Researcher: How does a small helical protein grip a site made of strands and loops, where greasy side chains lie among charged ones? The target is a DUF3757 domain-containing protein, and the binder has 63 residues.

Target sequence: MIKKIVCMCLLAAAGIAQAKADQGCPYPSSIRYVQGYFQATDGQVHWRSSEVGHRDFIDVFIGALFTPGKGQERVDGYLERCIYRTGGGQVVALRYGGSREVDSMSLTGTLHWRLASDAFGQPAYICQDSQPDNCSFTVRHSKP

Starting binder: MSKEEKELEKEIKKLAKAVYKKMKKNGKSEIEEAFIQIKFERAKNEKELKAFLKALKRLKEQV

In silico complex, binder last:
């Protein structure tokens, strides 16, 4: 009787732990210039810049941009870019990607994300922090 | 990509470099530069590239 109850509790804990994973922007040290792109891989997640015509390295993390959900909400939006400065002083932005289709994303590091307007008047959440993992979010995948 | 789209992209890249220099001189955040890069990436055809070029010209005057 007691053994069955303990097994059920362990299964429930394992299921909860697998349902949630906070993510941040990749650390500069994990980003490589490969075949014209700045790229980083973190498990199934693949970050990639637009094409850059010259080899360089990522020097420092600048911040991140998030497109809000309906009504300027922190939930059900999407992470636009993680933003870096290169050794040569260029601004480079990496896009979230990977093999799993994304349904939506939601912000978690609420103290680090603020609502602002972009240069063209559109709403966006901005994270300006020296630590990439403070610009945190979660991902809802459409299907496993 | 068409010849017209390639010429528009070349003009936009040149103008964007001038805008980035002016933004840096005027103390604008590098996040502002990233907004411009993202908007450029989203322009998929000649119509959208022309609209972006026009917007970028206005932004240069305001920076």

Modeller: It has to cover the nonpolar patches while giving nearby polar groups suitable partners. Here the binder's second helix lies across the target's strands, and its third meets the loop bearing target F120. All the structures and outcomes we discuss are computed; none is measured.

Researcher: The starting design is the current lead. What does E32→Q do in its second helix?

Modeller: Predicted binding is essentially unchanged. Glutamate only grazes target A119, whereas glutamine rests against it and hydrogen-bonds to its backbone. The added contact brings no clear benefit, and the edit is not kept.

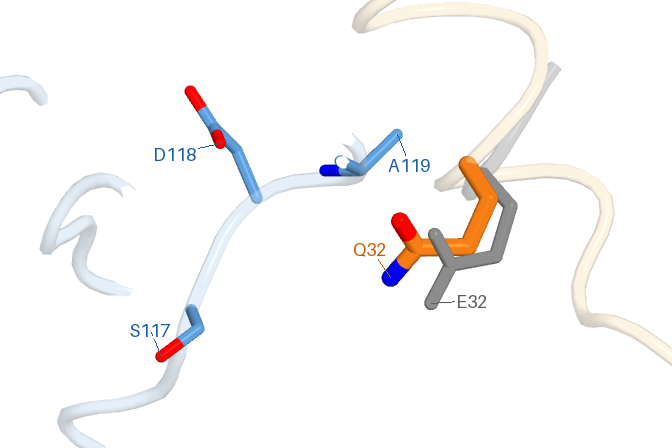
E32→Q near target S117, D118 and A119, with the old side chain gray, the new one orange and target residues blue. Dashes in these pictures mark polar contacts in a single prediction; the text goes by what most predictions agree on, which may be fewer bonds.

Researcher: And S29→E, in the loop before that helix?

Modeller: The variant underperforms badly in silico. Serine only brushes target Q128, yet with glutamate no reliable bound arrangement emerges. The contacts don't explain this, though the loop may need a small residue to hold its shape.

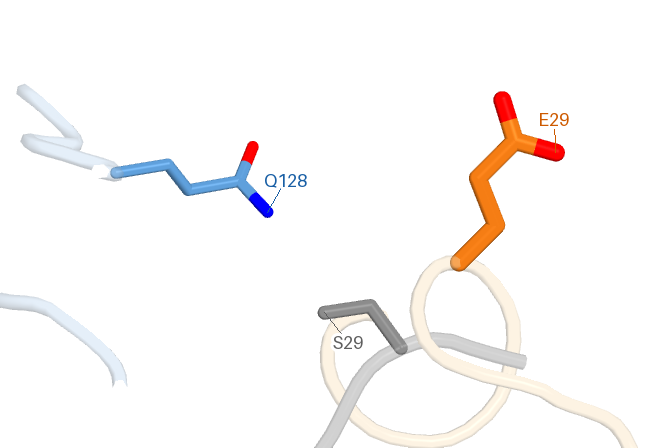
S29→E near target Q128, with the variant laid onto the earlier design's pose.

Researcher: What about E41→Q, in the second helix?

Modeller: Predicted binding is reduced. Glutamate hydrogen-bonds to target S50 and forms a salt bridge with target R81. Glutamine hydrogen-bonds to both but is neutral, which suggests that the negative charge itself matters beside the arginine.

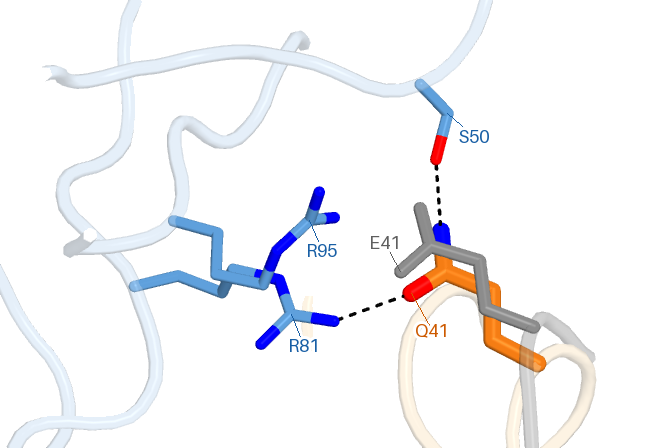
E41→Q with target S50, R81 and R95.

Researcher: How does R42→W fare next door?

Modeller: It is expected to be a much weaker binder. Arginine pairs with the charge of target E80, while tryptophan merely lies against that residue. Binder L59 gains contact with target A119, but this apparently cannot make up for the broken salt bridge.

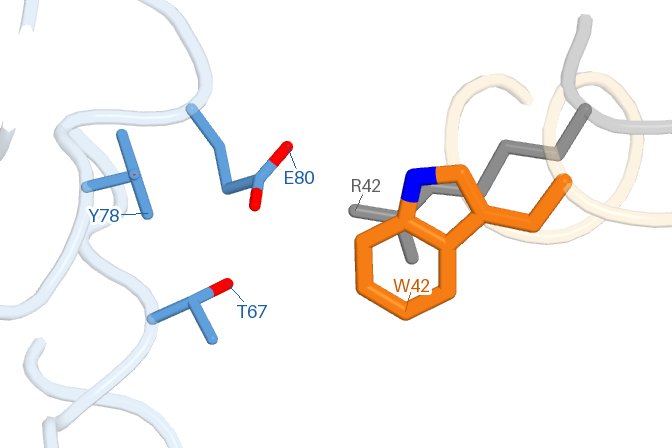
R42→W with target T67, Y78 and E80.

Researcher: What happens with Q37→A, midway along the helix?

Modeller: Predicted binding is sharply reduced. Glutamine hydrogen-bonds to the backbone of target V91, and alanine makes no lasting contact. Binder E33 also loses V91, although binder I31 and L59 pick up target I62 and A119, respectively. The hydrogen bond probably helps fix the helix against this strand.

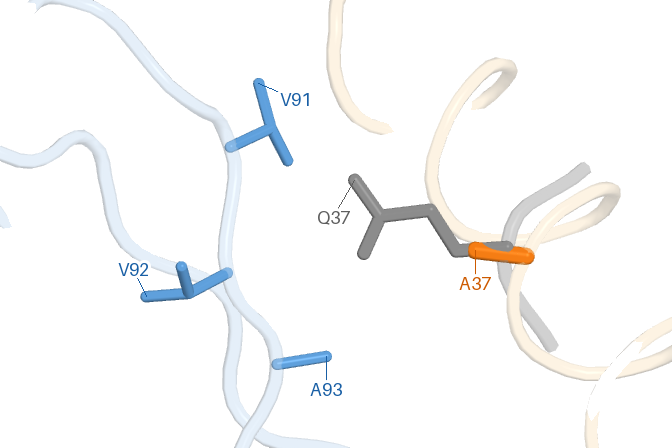
Q37→A with target V91, V92 and A93.

Researcher: And K39→Y, on the same helix?

Modeller: This variant outperforms the starting design in silico and becomes the current lead. Lysine lies against target F120. Tyrosine keeps that contact, leans on target D118 and hydrogen-bonds to it. A ring tipped with a hydroxyl seems well suited to a loop that presents an aromatic and an acidic group together.

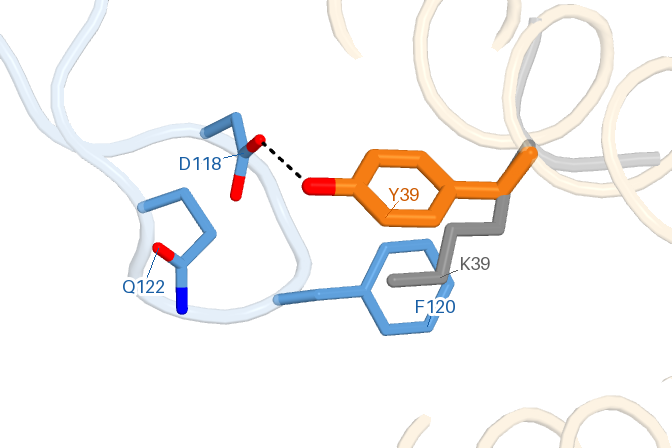
K39→Y with target D118, F120 and Q122.

Researcher: What does I36→V do, one turn earlier?

Modeller: Predicted binding is improved, so the current lead now carries Y39 and V36. Both isoleucine and valine touch target F120. With valine, binder L59 reaches target A119, while binder I31 loses target I83. One carbon fewer may let the loop settle between the helices, though the contacts leave the cause uncertain.

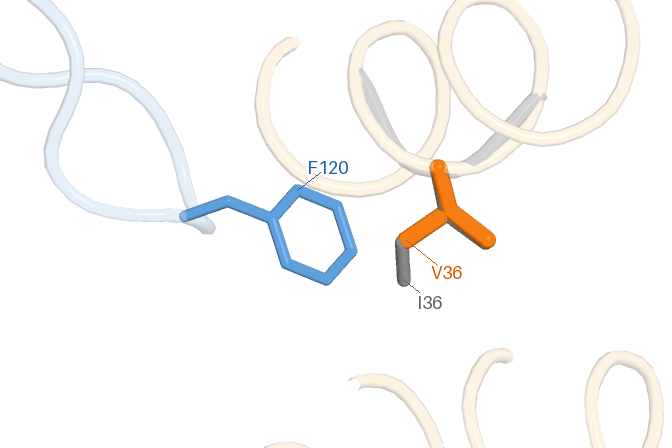
I36→V beside target F120.

Researcher: What about A55→F, in the third helix?

Modeller: We expect a far weaker binder. Alanine sits against target F120, and with phenylalanine the complex has no dependable pose. A bulky, rigid ring plausibly takes up space that the target's own ring needs.

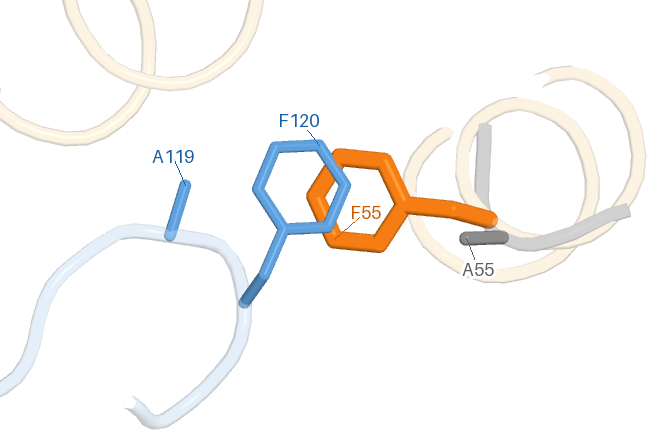
A55→F near target A119 and F120, with the variant laid onto the earlier design's pose.

Researcher: Back in the second helix, how does E32→V fare?

Modeller: It underperforms the current lead by a wide margin. Glutamate has only a glancing contact with target A119, but valine leaves the binding pose uncertain. Since glutamine was tolerated in the starting design, this spot may prefer a long, polar, helix-friendly residue to a branched, greasy one.

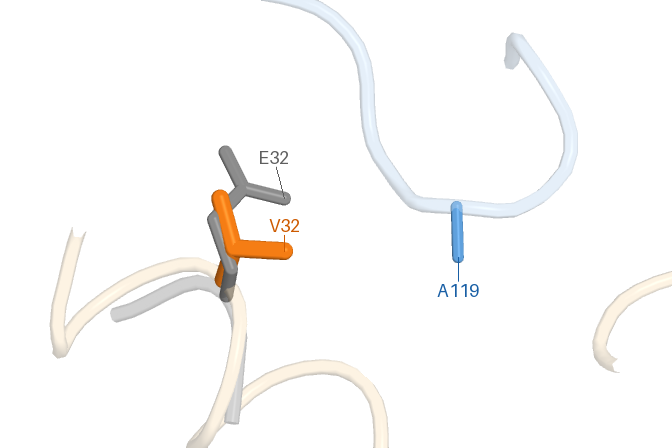
E32→V near target A119.

Researcher: And E30→Y, at the start of that helix?

Modeller: Predicted binding is greatly reduced. Glutamate lies against target I62 and V91 and forms a salt bridge with target R85. Tyrosine touches I62 and R85 but gives up the charge pair and V91, and binder F35 loses target A119. Glutamate likely fits because it offers both a short nonpolar stem and a charged tip.

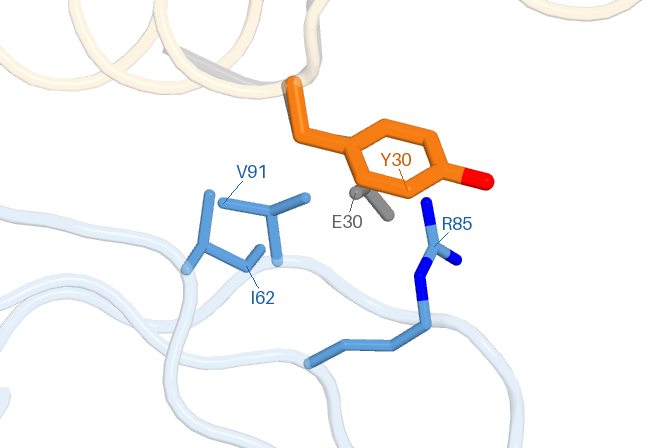
E30→Y with target I62, R85 and V91.

Researcher: What comes of A34→F, a turn further on?

Modeller: That design is expected to be a much weaker binder. Alanine rests on target I83, and phenylalanine reaches target V91 and A93 as well. Binder I31 regains I83 and binder Y39 meets target Q122, but binder E30, I31 and E33 lose target I62, I126 and V91, respectively. The ring seems to wedge its neighbours out of place.

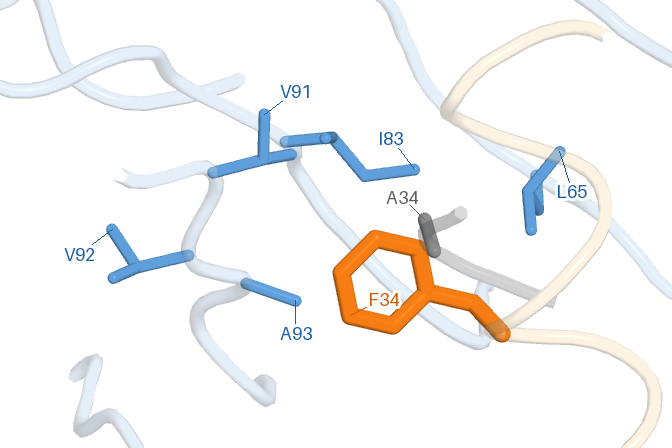
A34→F with target L65, I83, V91, V92 and A93.

Researcher: What does R42→S do?

Modeller: In silico, it underperforms. The salt bridge to target E80 goes, and serine finds no stable partner. Binder E41 also loses a salt bridge that it makes to target R95 in the current lead. Together with the tryptophan trial, this points to a need for positive charge and reach.

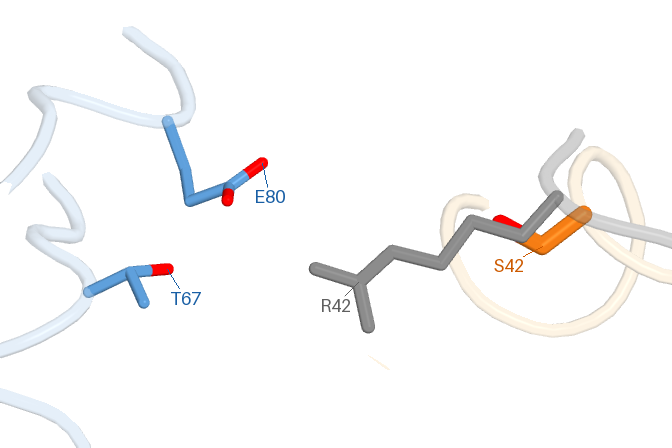
R42→S with target T67 and E80.

Researcher: And F52→V, in the third helix?

Modeller: Predicted binding is heavily reduced. Valine still touches target F120, as phenylalanine does, but binder F35 and L59 lose target A119, and binder E41 loses target R95. A new hydrogen bond from binder K24 to the backbone of target G89 does not compensate. The larger ring may support the packing around the whole loop.

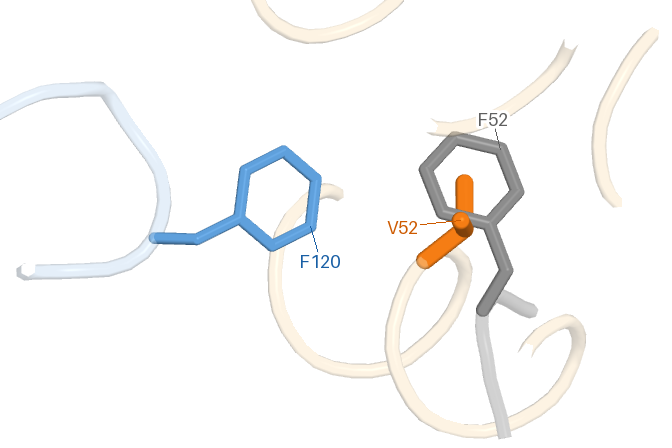
F52→V beside target F120.

Researcher: How does Q37→W fare?

Modeller: A far weaker binder is expected. Despite its size, tryptophan holds no consistent contact with the target, and the hydrogen bond to the target V91 backbone disappears. Small and large replacements both lose that bond, suggesting that glutamine's amide and length are what count.

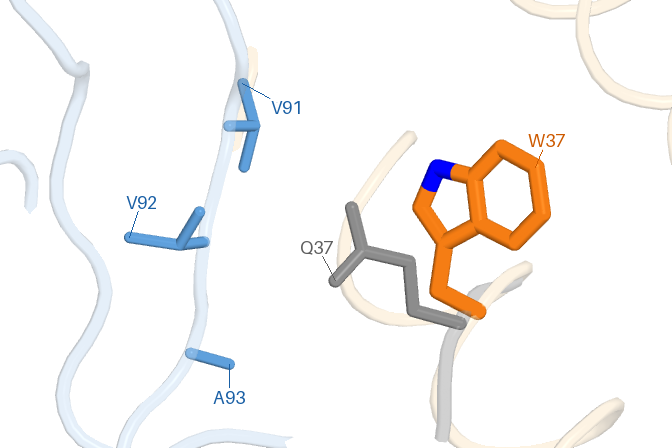
Q37→W with target V91, V92 and A93.

Researcher: What about E33→M, on the same helix?

Modeller: It underperforms the current lead in silico. Glutamate lies against target V91, while methionine, though greasier, does not stay in touch with the target. The salt bridge from binder E41 to target R95 also vanishes. Why methionine does not settle on the valine is unclear.

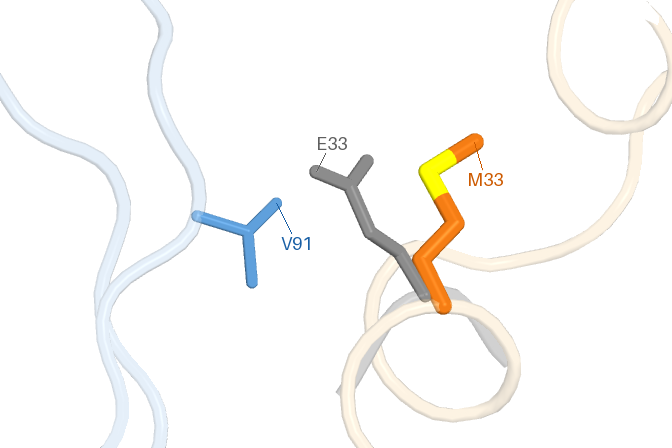
E33→M near target V91.

Researcher: And F35→S, two residues along?

Modeller: This one is expected to be a stronger binder, and it becomes the current lead. Phenylalanine contacts target L65, D118, A119, A124 and I126. Serine trades that packing for a hydrogen bond to the A119 backbone, and binder I31 regains target I83. Despite its many contacts, the ring may have kept the helix from seating well.

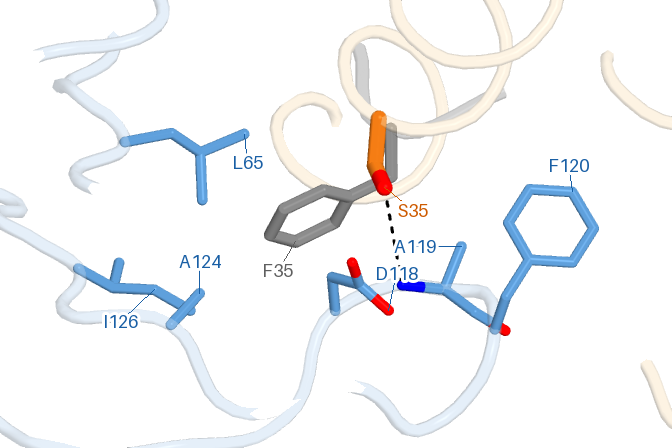
F35→S with target L65, D118, A119, F120, A124 and I126.

Researcher: What does A55→E do in the third helix?

Modeller: Predicted binding is about the same, so alanine stays. Both side chains touch target F120. Unlike the phenylalanine tried in an earlier lead, flexible glutamate can perhaps turn its tip toward solvent and leave the target's ring enough room.

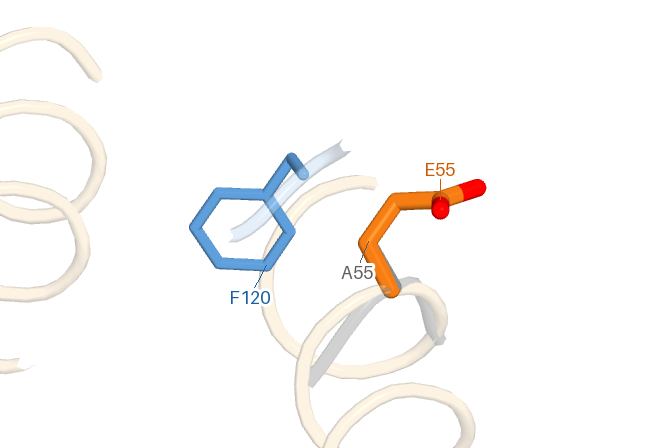
A55→E beside target F120.

Researcher: Which design is best overall?

Modeller: The one carrying K39→Y, I36→V and F35→S. It far outperforms the starting design in silico, and its interface is predicted with confidence.

Final binder: MSKEEKELEKEIKKLAKAVYKKMKKNGKSEIEEASVQIYFERAKNEKELKAFLKALKRLKEQV

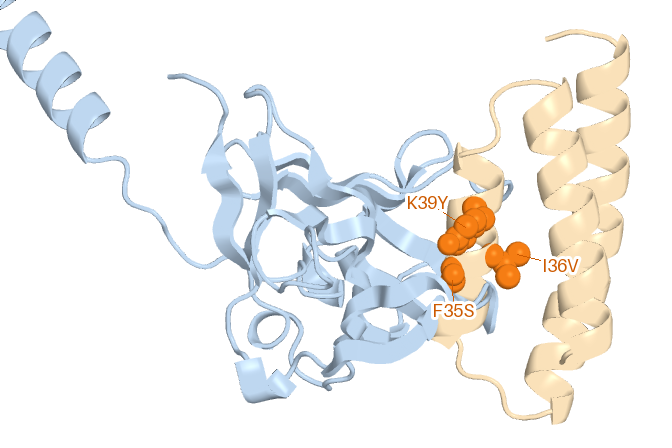
The final complex, with the target pale blue, the binder pale orange and side chains that differ from the start shown as orange spheres.

Researcher: So what does this target want from a binder?

Modeller: Along the strands, the predictions favor matched charges: binder E30 against target R85, binder E41 against target R81, and binder R42 against target E80. They also favor glutamine at binder position 37 for the target V91 backbone, with binder E33 beside that valine and a small residue at position 34 over target I83. Binder I31, never varied, covers target L65, I83, I126 and Q128.

At the loop, they favor cradling target F120 with binder V36, Y39, F52, A55 and L59. Small, polar binder S35 hydrogen-bonds to the target A119 backbone, and the tyrosine does so to target D118.

On these predictions, avoid removing the paired charges or the glutamine, putting large rings at binder positions 34 and 55, or shrinking binder F52. Take care with binder S29 and E32 too, since even residues at the fringe of the modelled interface can decide whether the pose holds.